Nanobody variants against a toxin from Elstera

The target is a toxin from Elstera, or possibly one domain of it: MARVIVSPEARNTLKNIEYYSTQNWGEARAIAYLRQMFHAFDLLAENPELGRYRADLPPPYLAYSVGSHLIVYRYDQPSDQVQLLSLLHPAMDIATQVRDLLTRRLAQKRTP

The starting nanobody, numbered sequentially along its chain: QVQLQESGGGLVQAGGSLRLSCAASGRTSSIDLMGWFRQAPGKEREFVAAIGLKRNVVYDADSVKGRFAISRDNAKNTVYLQMNSLKPEDTAVYYCAADSRFFLSILDVTFDYWGQGTQVTVSS

Folding the sequences together gives this model.
């Protein structure tokens, strides 16, 4: 069973999802939705290749749909880790959002 | 009632490594999440890393990504923080924390149980 790594970006997205779901549907339904998302993380831990490659995602990233969101992740086989990049809404321009996230990660690593 | 005891802090030179331990005792079956926070002099307490006790899920702060690794030993009710490539800015009091509300705690970083802290000092 792989270990799921929730990035700071993915964690912030989960916080936003909880906040807006609570505002729109109330706390009980927001918590149920978050449980659905964490159940999806458990499924990816058991089978890291359950997601799908997409034309709008650069390799090696995979996507797995849960509720109204798309889990974007990669599987790092040497460490046996499912590394979450973010949770995105399908109405967004997925390619642009992923590119922006990856660009920010590279800029953070290359501080002179 | 849950009690947390940190150990493994100390003085280390930059580039070195330390391993912190946090042993939980008391009503430990009720906790679902354990983690580490740190507070440097004159700064606010900041999240470092957390691990699910019943789920295989890890959360890391960007500031320590790739250098620190959290792990657990459920048989001993203990979590560990392996700190590698230490820098002077990692100097802080490190606090162990635990909570029973796995989903809510990762979202608002509010934990019910706290240890007393262990000092980590990284010299240049």
């Amino acid at each position: 069973m792989a270990r799921v790594i929730v990035s700071p970006e993915a964690r912030n997205t989960l916080k936003n999802i909880e906040y807006y779901s609570t505002q729109n549907w109330g706390e009980a339904r927001a918590i149920a939705y978050l449980r659905q998302m964490f159940h999806a993380f458990d499924l990816l831990a058991e089978n890291p290749e359950l997601g799908r490659y997409r034309a709008d995602l650069p390799p090696p990233y995979l996507a797995y749909s849960v509720g109204s969101h798309l889990i974007v992740y990669r599987y790092d086989q040497p460490s046996d880790q499912v590394q979450l990049l973010s949770l995105l809404h399908p109405a967004m321009d997925i390619a642009t959002q992923v590119r922006d996230l990856l660009t920010r990660r590279l800029a953070q690593k290359r501080t002179p | 009632q849950v009690q947390l005891q940190e150990s493994g802090g100390g003085l280390v030179q930059a580039g070195g490594s330390l391993r912190l331990s946090c042993a939980a005792s008391g009503r430990t079956s009720s906790i679902d999440l354990m983690g580490w926070f740190r507070q440097a002099p004159g700064k606010e307490r900041e999240f470092v890393a957390a691990i699910g006790l019943k789920r295989n899920v890890v959360y890391d702060a960007d500031s320590v990504k790739g250098r620190f690794a959290i792990s657990r030993d459920n048989a001993k009710n203990t979590v560990y923080l392996q700190m590698n490539s230490l820098k002077p800015e990692d100097t802080a009091v490190y606090y162990c924390a635990a909570d029973s509300r796995f989903f809510l705690s990762i979202l608002d970083v509010t934990f019910d149980y706290w240890g007393q802290g262990t000092q980590v000092t990284v010299s240049s």

All structures and binding effects here are predicted by computation, not measured in a laboratory.

1. Q: Does the V58T, F103K variant hold on to the target more tightly? A: Seemingly not; its predicted grip loosens, and no reliable complex emerges. In the starting design, V58 in CDR2 pairs its backbone with target V4 and V6 and lies against R3 and I5, while F103 in CDR3 rests on target R35 and F38. Both mutations make greasy contacts polar, and lysine may also repel R35, so either could be responsible.

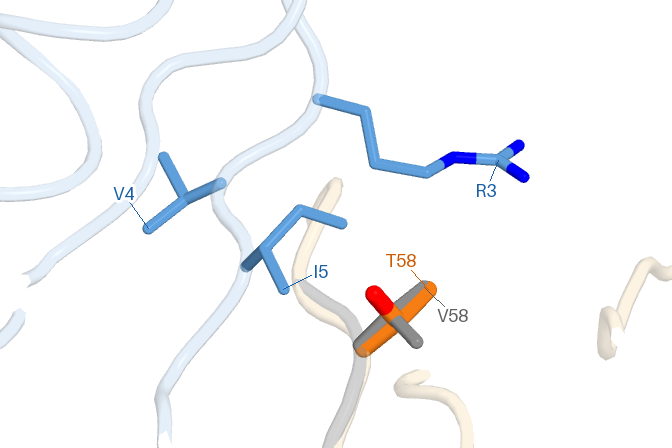
V58T is overlaid on the earlier pose near target R3, V4 and I5, with the old side chain gray, the new one orange and target residues blue. Here and below, any dashes link polar atoms that lie close in one sampled model; the text counts only contacts that most of the models share.

2. Q: Does F103I make the binder stick better to the target? A: Yes, it improves predicted binding. Isoleucine keeps the contacts with target R35 and F38 and adds L34. A branched hydrocarbon may fit this helical surface better than a flat ring. This becomes the working design.

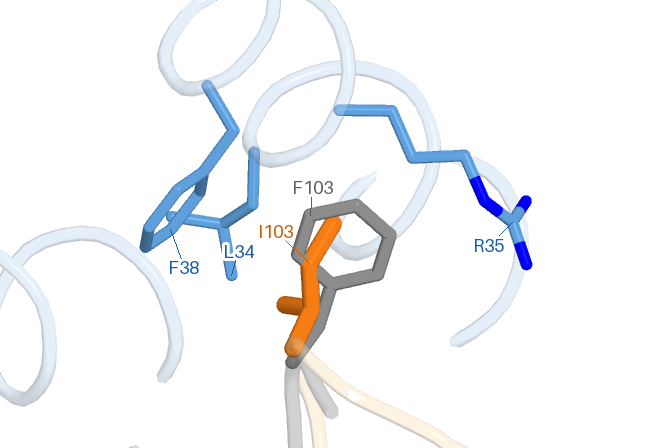
F103I is shown with target L34, R35 and F38.

3. Q: Would the R55H, I106L variant be preferred over the working design? A: No, the working design is predicted to bind far better. Its R55 in CDR2 forms a salt bridge with target D42 and hydrogen-bonds to the F38 backbone. Its I106 in CDR3 touches target F38 and makes a backbone hydrogen bond to R11. The variant has no dependable pose, and the two mutations cannot be separated here.

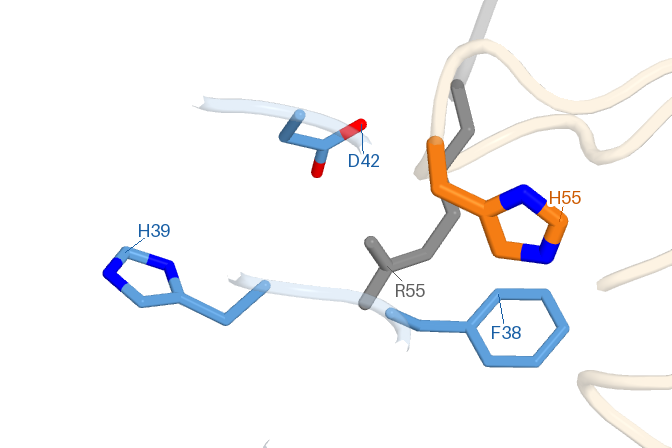
R55H is shown with target F38, H39 and D42.

4. Q: Is R55H alone something I'd regret ordering? A: Probably; predicted binding gets far worse, again without a trustworthy pose. This mutation is enough to account for the previous result. Histidine is shorter and mostly uncharged, so it likely cannot replace arginine's link to target D42 in this version of the loop.

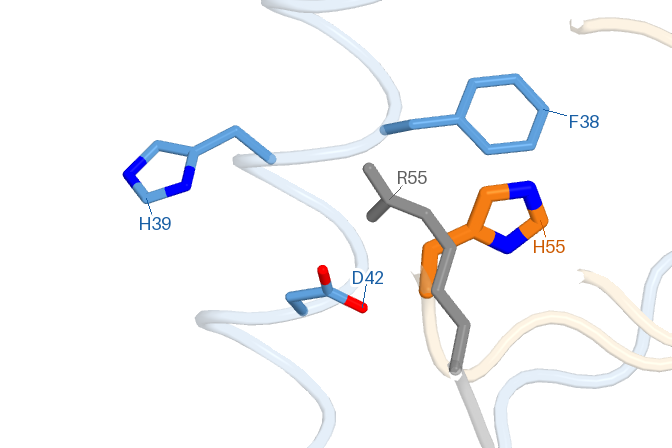
R55H is shown beside target F38, H39 and D42.

5. Q: Is N56E with I103Q an upgrade? A: No, a large predicted downgrade, with no convincing placement on the target. N56 in CDR2 hydrogen-bonds to target A2, R3 and V4, a network that the longer glutamate may disturb. Glutamine puts a polar amide where I103 meets target L34, R35 and F38. Either could do the damage.

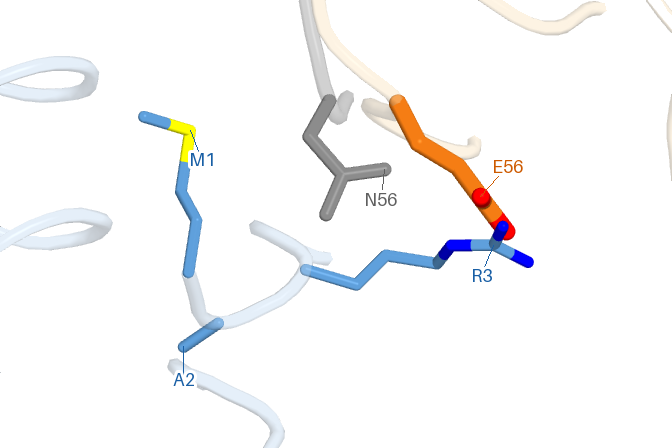
N56E is overlaid on the earlier pose near target M1, A2 and R3.

6. Q: Does the N56S, L104P variant hold the target more tightly? A: Seemingly yes, going by the prediction. S56 gives up target A2 and R3, keeps the backbone pairing with V4, and gains hydrogen bonds to D42. In CDR3, L104 only grazed target I31, whereas P104 sits against L14, K15, L34 and F38. Binder V57 gains target V6 and F38, although binder I106 and L107 lose contacts and R55 now lies near the like-charged target R35. Both loops seem to resettle, so the credit is shared. Both mutations enter the working design.

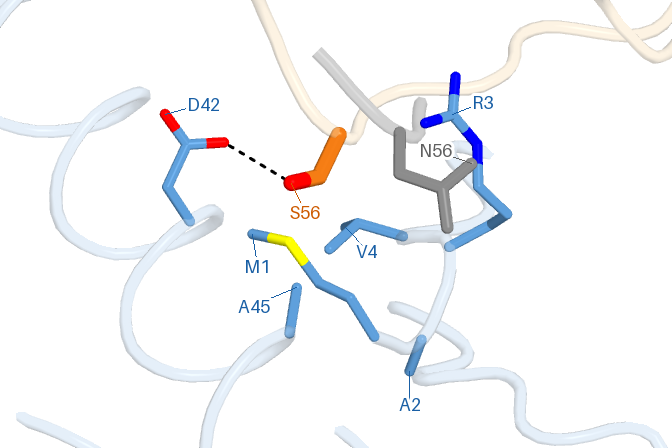
N56S is shown with target M1, A2, R3, V4, D42 and A45.

7. Q: Do G52S, R55H and F102L together make the binder stick better? A: Yes, they improve predicted binding. Binder position 52 makes no lasting contact either way. H55 touches target F38 and D42 and hydrogen-bonds to D42. L102 keeps only target F38, dropping L34 and R35, while binder I103 gains target L14 and K15. Why histidine is now tolerated is uncertain, but R55 had already lost its salt bridge, and replacing it removes a positive charge near target R35. All three join the working design, with no single one proven responsible.

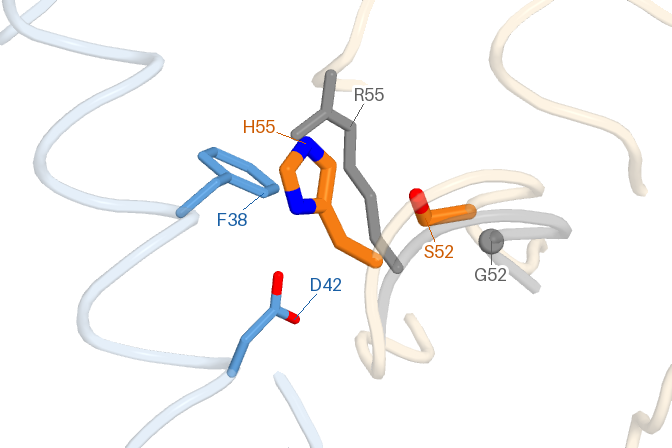
R55H and G52S are shown with target F38 and D42.

8. Q: Would the L102T, I103F, P104Q variant be preferred for engaging the target? A: No, the working design is expected to bind far better, and the variant finds no reliable pose. Binder L102 covers target F38, I103 spans L14, K15, L34 and F38, and P104 touches R11. Adding polarity, restoring the bulky ring and removing proline's rigidity could each unsettle this stretch of CDR3.

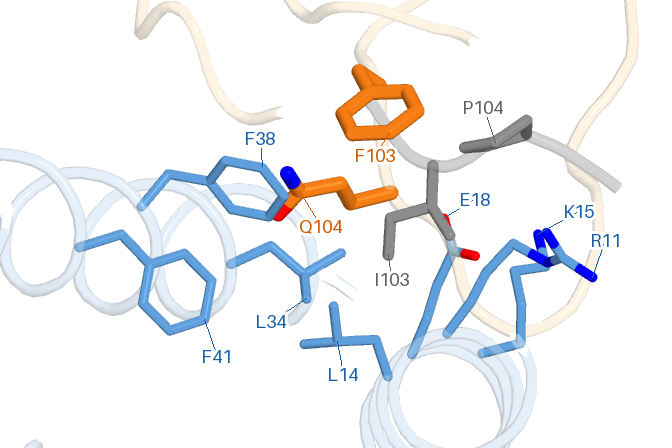
I103F and P104Q are overlaid on the earlier pose near target R11, L14, K15, E18, L34 and F38.

9. Q: Is S56Y with V57W and L102V something I'd regret ordering? A: Probably; computed binding gets far worse. Y56 keeps serine's backbone bonds and adds packing against target M1, D42 and A45. W57 adds target V4 and V6 to F38 and F41, and V102 adds L34 to F38. Binder D62 loses target P8, but the contacts alone hardly explain the drop. Two large rings may crowd CDR2.

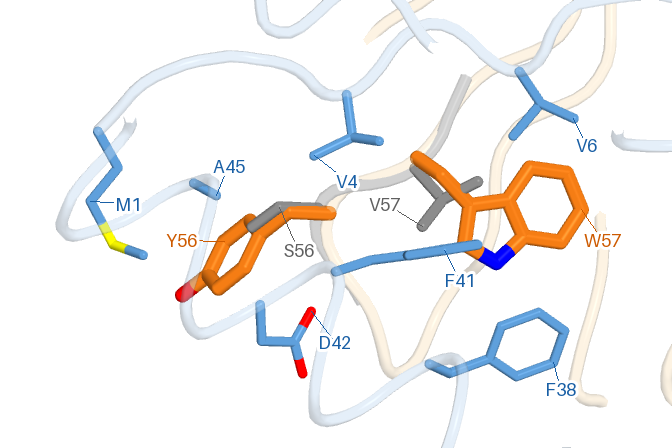
S56Y and V57W are shown with target M1, V4, V6, F38, F41, D42 and A45.

10. Q: Is the S56A, Y59L, I103Y variant an upgrade? A: No, a steep downgrade in the model. A56 retains the backbone bonds to target V4 and D42, and L59 in CDR2 still touches target V6 and R11. Y103 trades target L14 and K15 for R35, keeping L34 and F38. That shift is a plausible cause, though a poorer fit at binder 56 or 59 could also contribute.

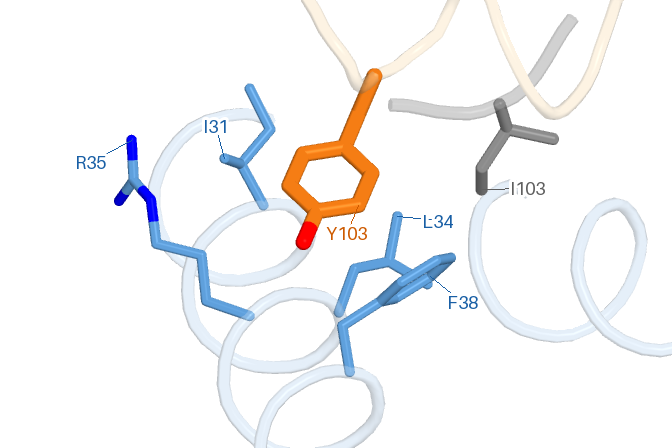
I103Y is shown with target I31, L34, R35 and F38, with the old binder overlaid on the new pose.

11. Q: Does the I106L variant hold on more tightly? A: Seemingly not; its predicted grip stays similar. Isoleucine merely brushes target R11, and leucine settles against it more fully, apparently to little effect. The working design keeps I106.

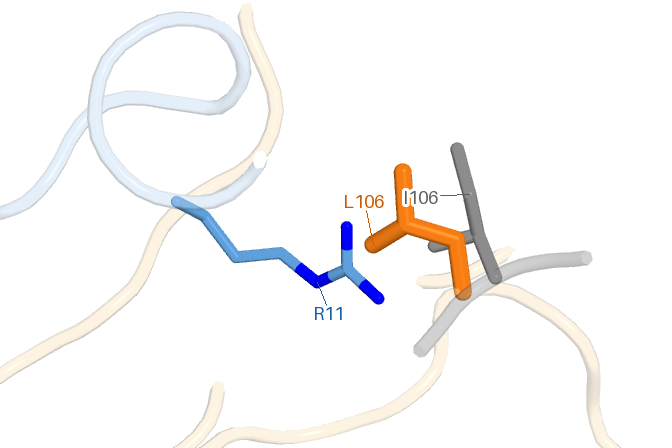
I106L is shown with target R11.

12. Q: Does Y59E make the binder stick better? A: No, it makes predicted binding far worse. Tyrosine lies against target V6 and R11. Glutamate gains a salt bridge with R11 but leaves V6, and binder D62 loses target P8. The charge pair probably cannot repay the loss of the ring and the cost of stripping water from an acid.

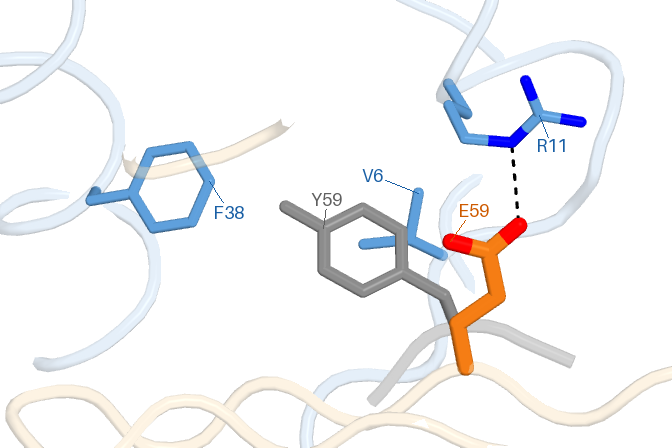
Y59E is shown with target V6, R11 and F38.

13. Q: Would Y59D be preferred over the working design? A: No, the working design is modelled as binding far better. Aspartate also forms a salt bridge with target R11, and it keeps the V6 contact, while binder D62 again loses target P8. Simply touching V6 is therefore not enough, which suggests that tyrosine's broad, uncharged surface is what matters.

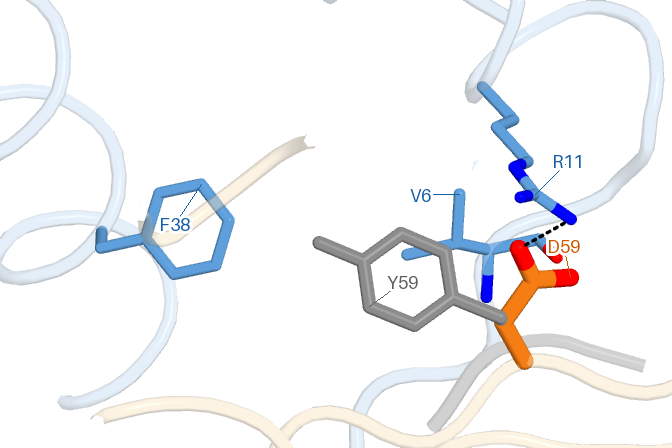
Y59D is shown with target V6, R11 and F38.

14. Q: Is H55F something I'd regret ordering? A: Not really; predicted binding is about unchanged. Phenylalanine loses the hydrogen bond to target D42, still touches F38 and D42, and adds H39. Binder L102 and I103 gain target L34 and E18, respectively. The extra packing may offset the missing bond. H55 stays.

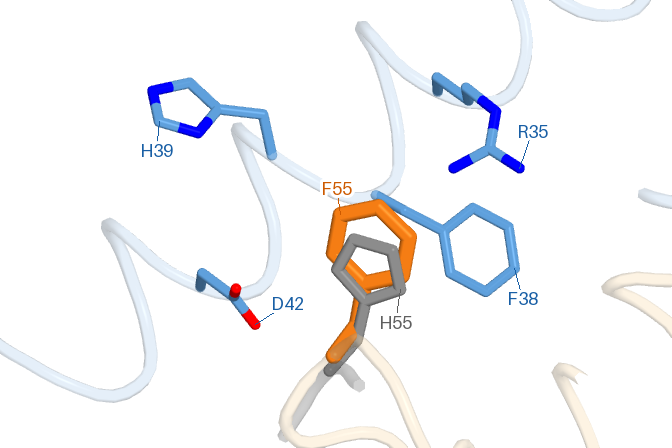
H55F is shown with target R35, F38, H39 and D42.

15. Q: Is the V58I, D99V, I103V variant an upgrade? A: No, a major predicted downgrade, without a credible pose. V58I adds bulk where the binder meets target V4, I5 and V6, and I103V shortens the side chain spanning target L14, K15, L34 and F38. D99 in CDR3 has no stable target contact but might support the loop's shape. The cause cannot be narrowed to one mutation.

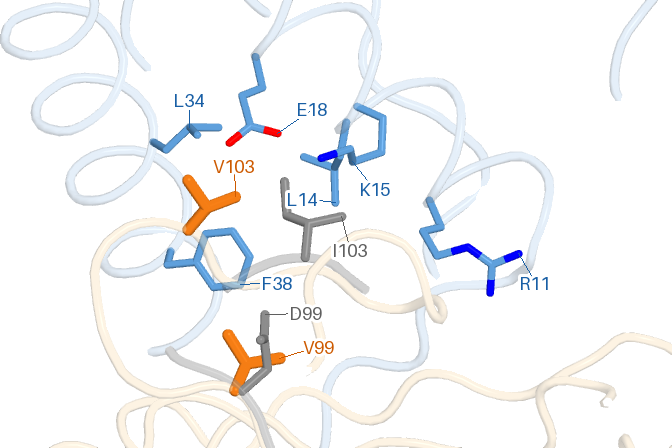
I103V and D99V are overlaid on the earlier pose near target R11, L14, K15, E18, L34 and F38.

16. Q: Does the K54H, V109N variant hold the target more tightly? A: Seemingly yes, as modelled. Position 54 in CDR2 only skims target D42 with either side chain, and position 109 in CDR3 makes no persistent contact before or after. The contacts do not explain the gain. Both mutations enter the working design.

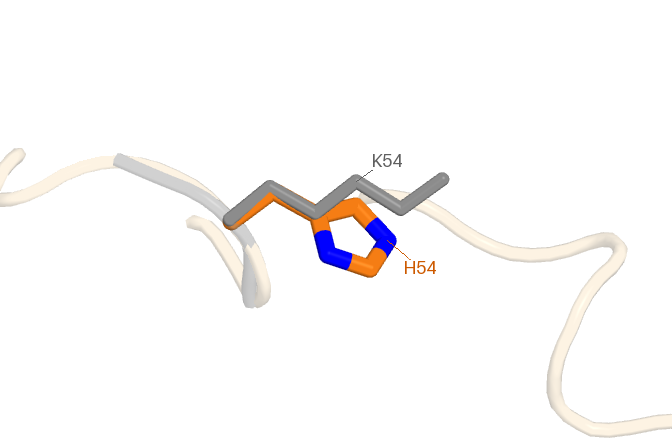
K54H is shown with no target residue close enough to draw.

That last variant is the best overall. It carries G52S, K54H, R55H, N56S, F102L, F103I, L104P and V109N, and is predicted to bind far better than the start, with a confidently modelled interface.

Final sequence: QVQLQESGGGLVQAGGSLRLSCAASGRTSSIDLMGWFRQAPGKEREFVAAISLHHSVVYDADSVKGRFAISRDNAKNTVYLQMNSLKPEDTAVYYCAADSRLIPSILDNTFDYWGQGTQVTVSS

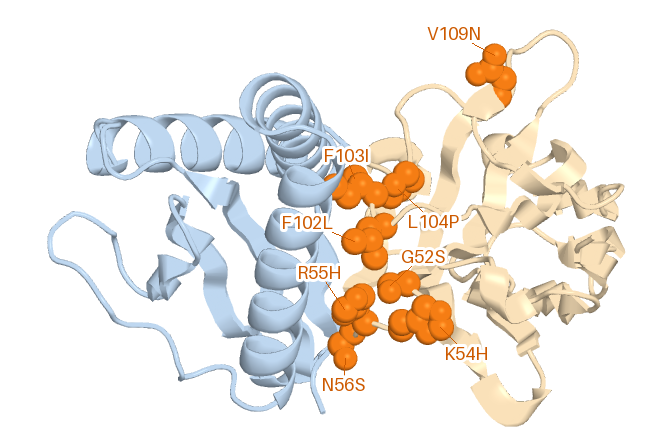
The final complex shows the target in pale blue, the binder in pale orange and side chains that differ from the start as orange spheres.

What does this target want from a binder? The predictions favor backbone pairing along its N-terminal strand, with binder S56, V58 and D60 bonding to target V4 and V6. Small side chains at binder 56 and 57 and valine at 58 suit this arrangement, though replacements there came only in combinations. Binder 59 is best left as tyrosine against target V6 and R11. Near target D42, binder 55 accepts histidine or phenylalanine in the later loop arrangement, but needed its arginine in the earlier one.

On the target's helices, the predictions favor hydrophobic cover for F38 from binder V57, L102 and I103. Isoleucine at 103 has the most direct support, reaching target L14, K15, E18 and L34 as well, with binder P104 alongside on target R11. They argue against acids at binder 59, even with a salt bridge on offer, and more tentatively against large rings at 56 and 57 or polar and aromatic side chains at 103. Extra contacts alone do not ensure better predicted binding.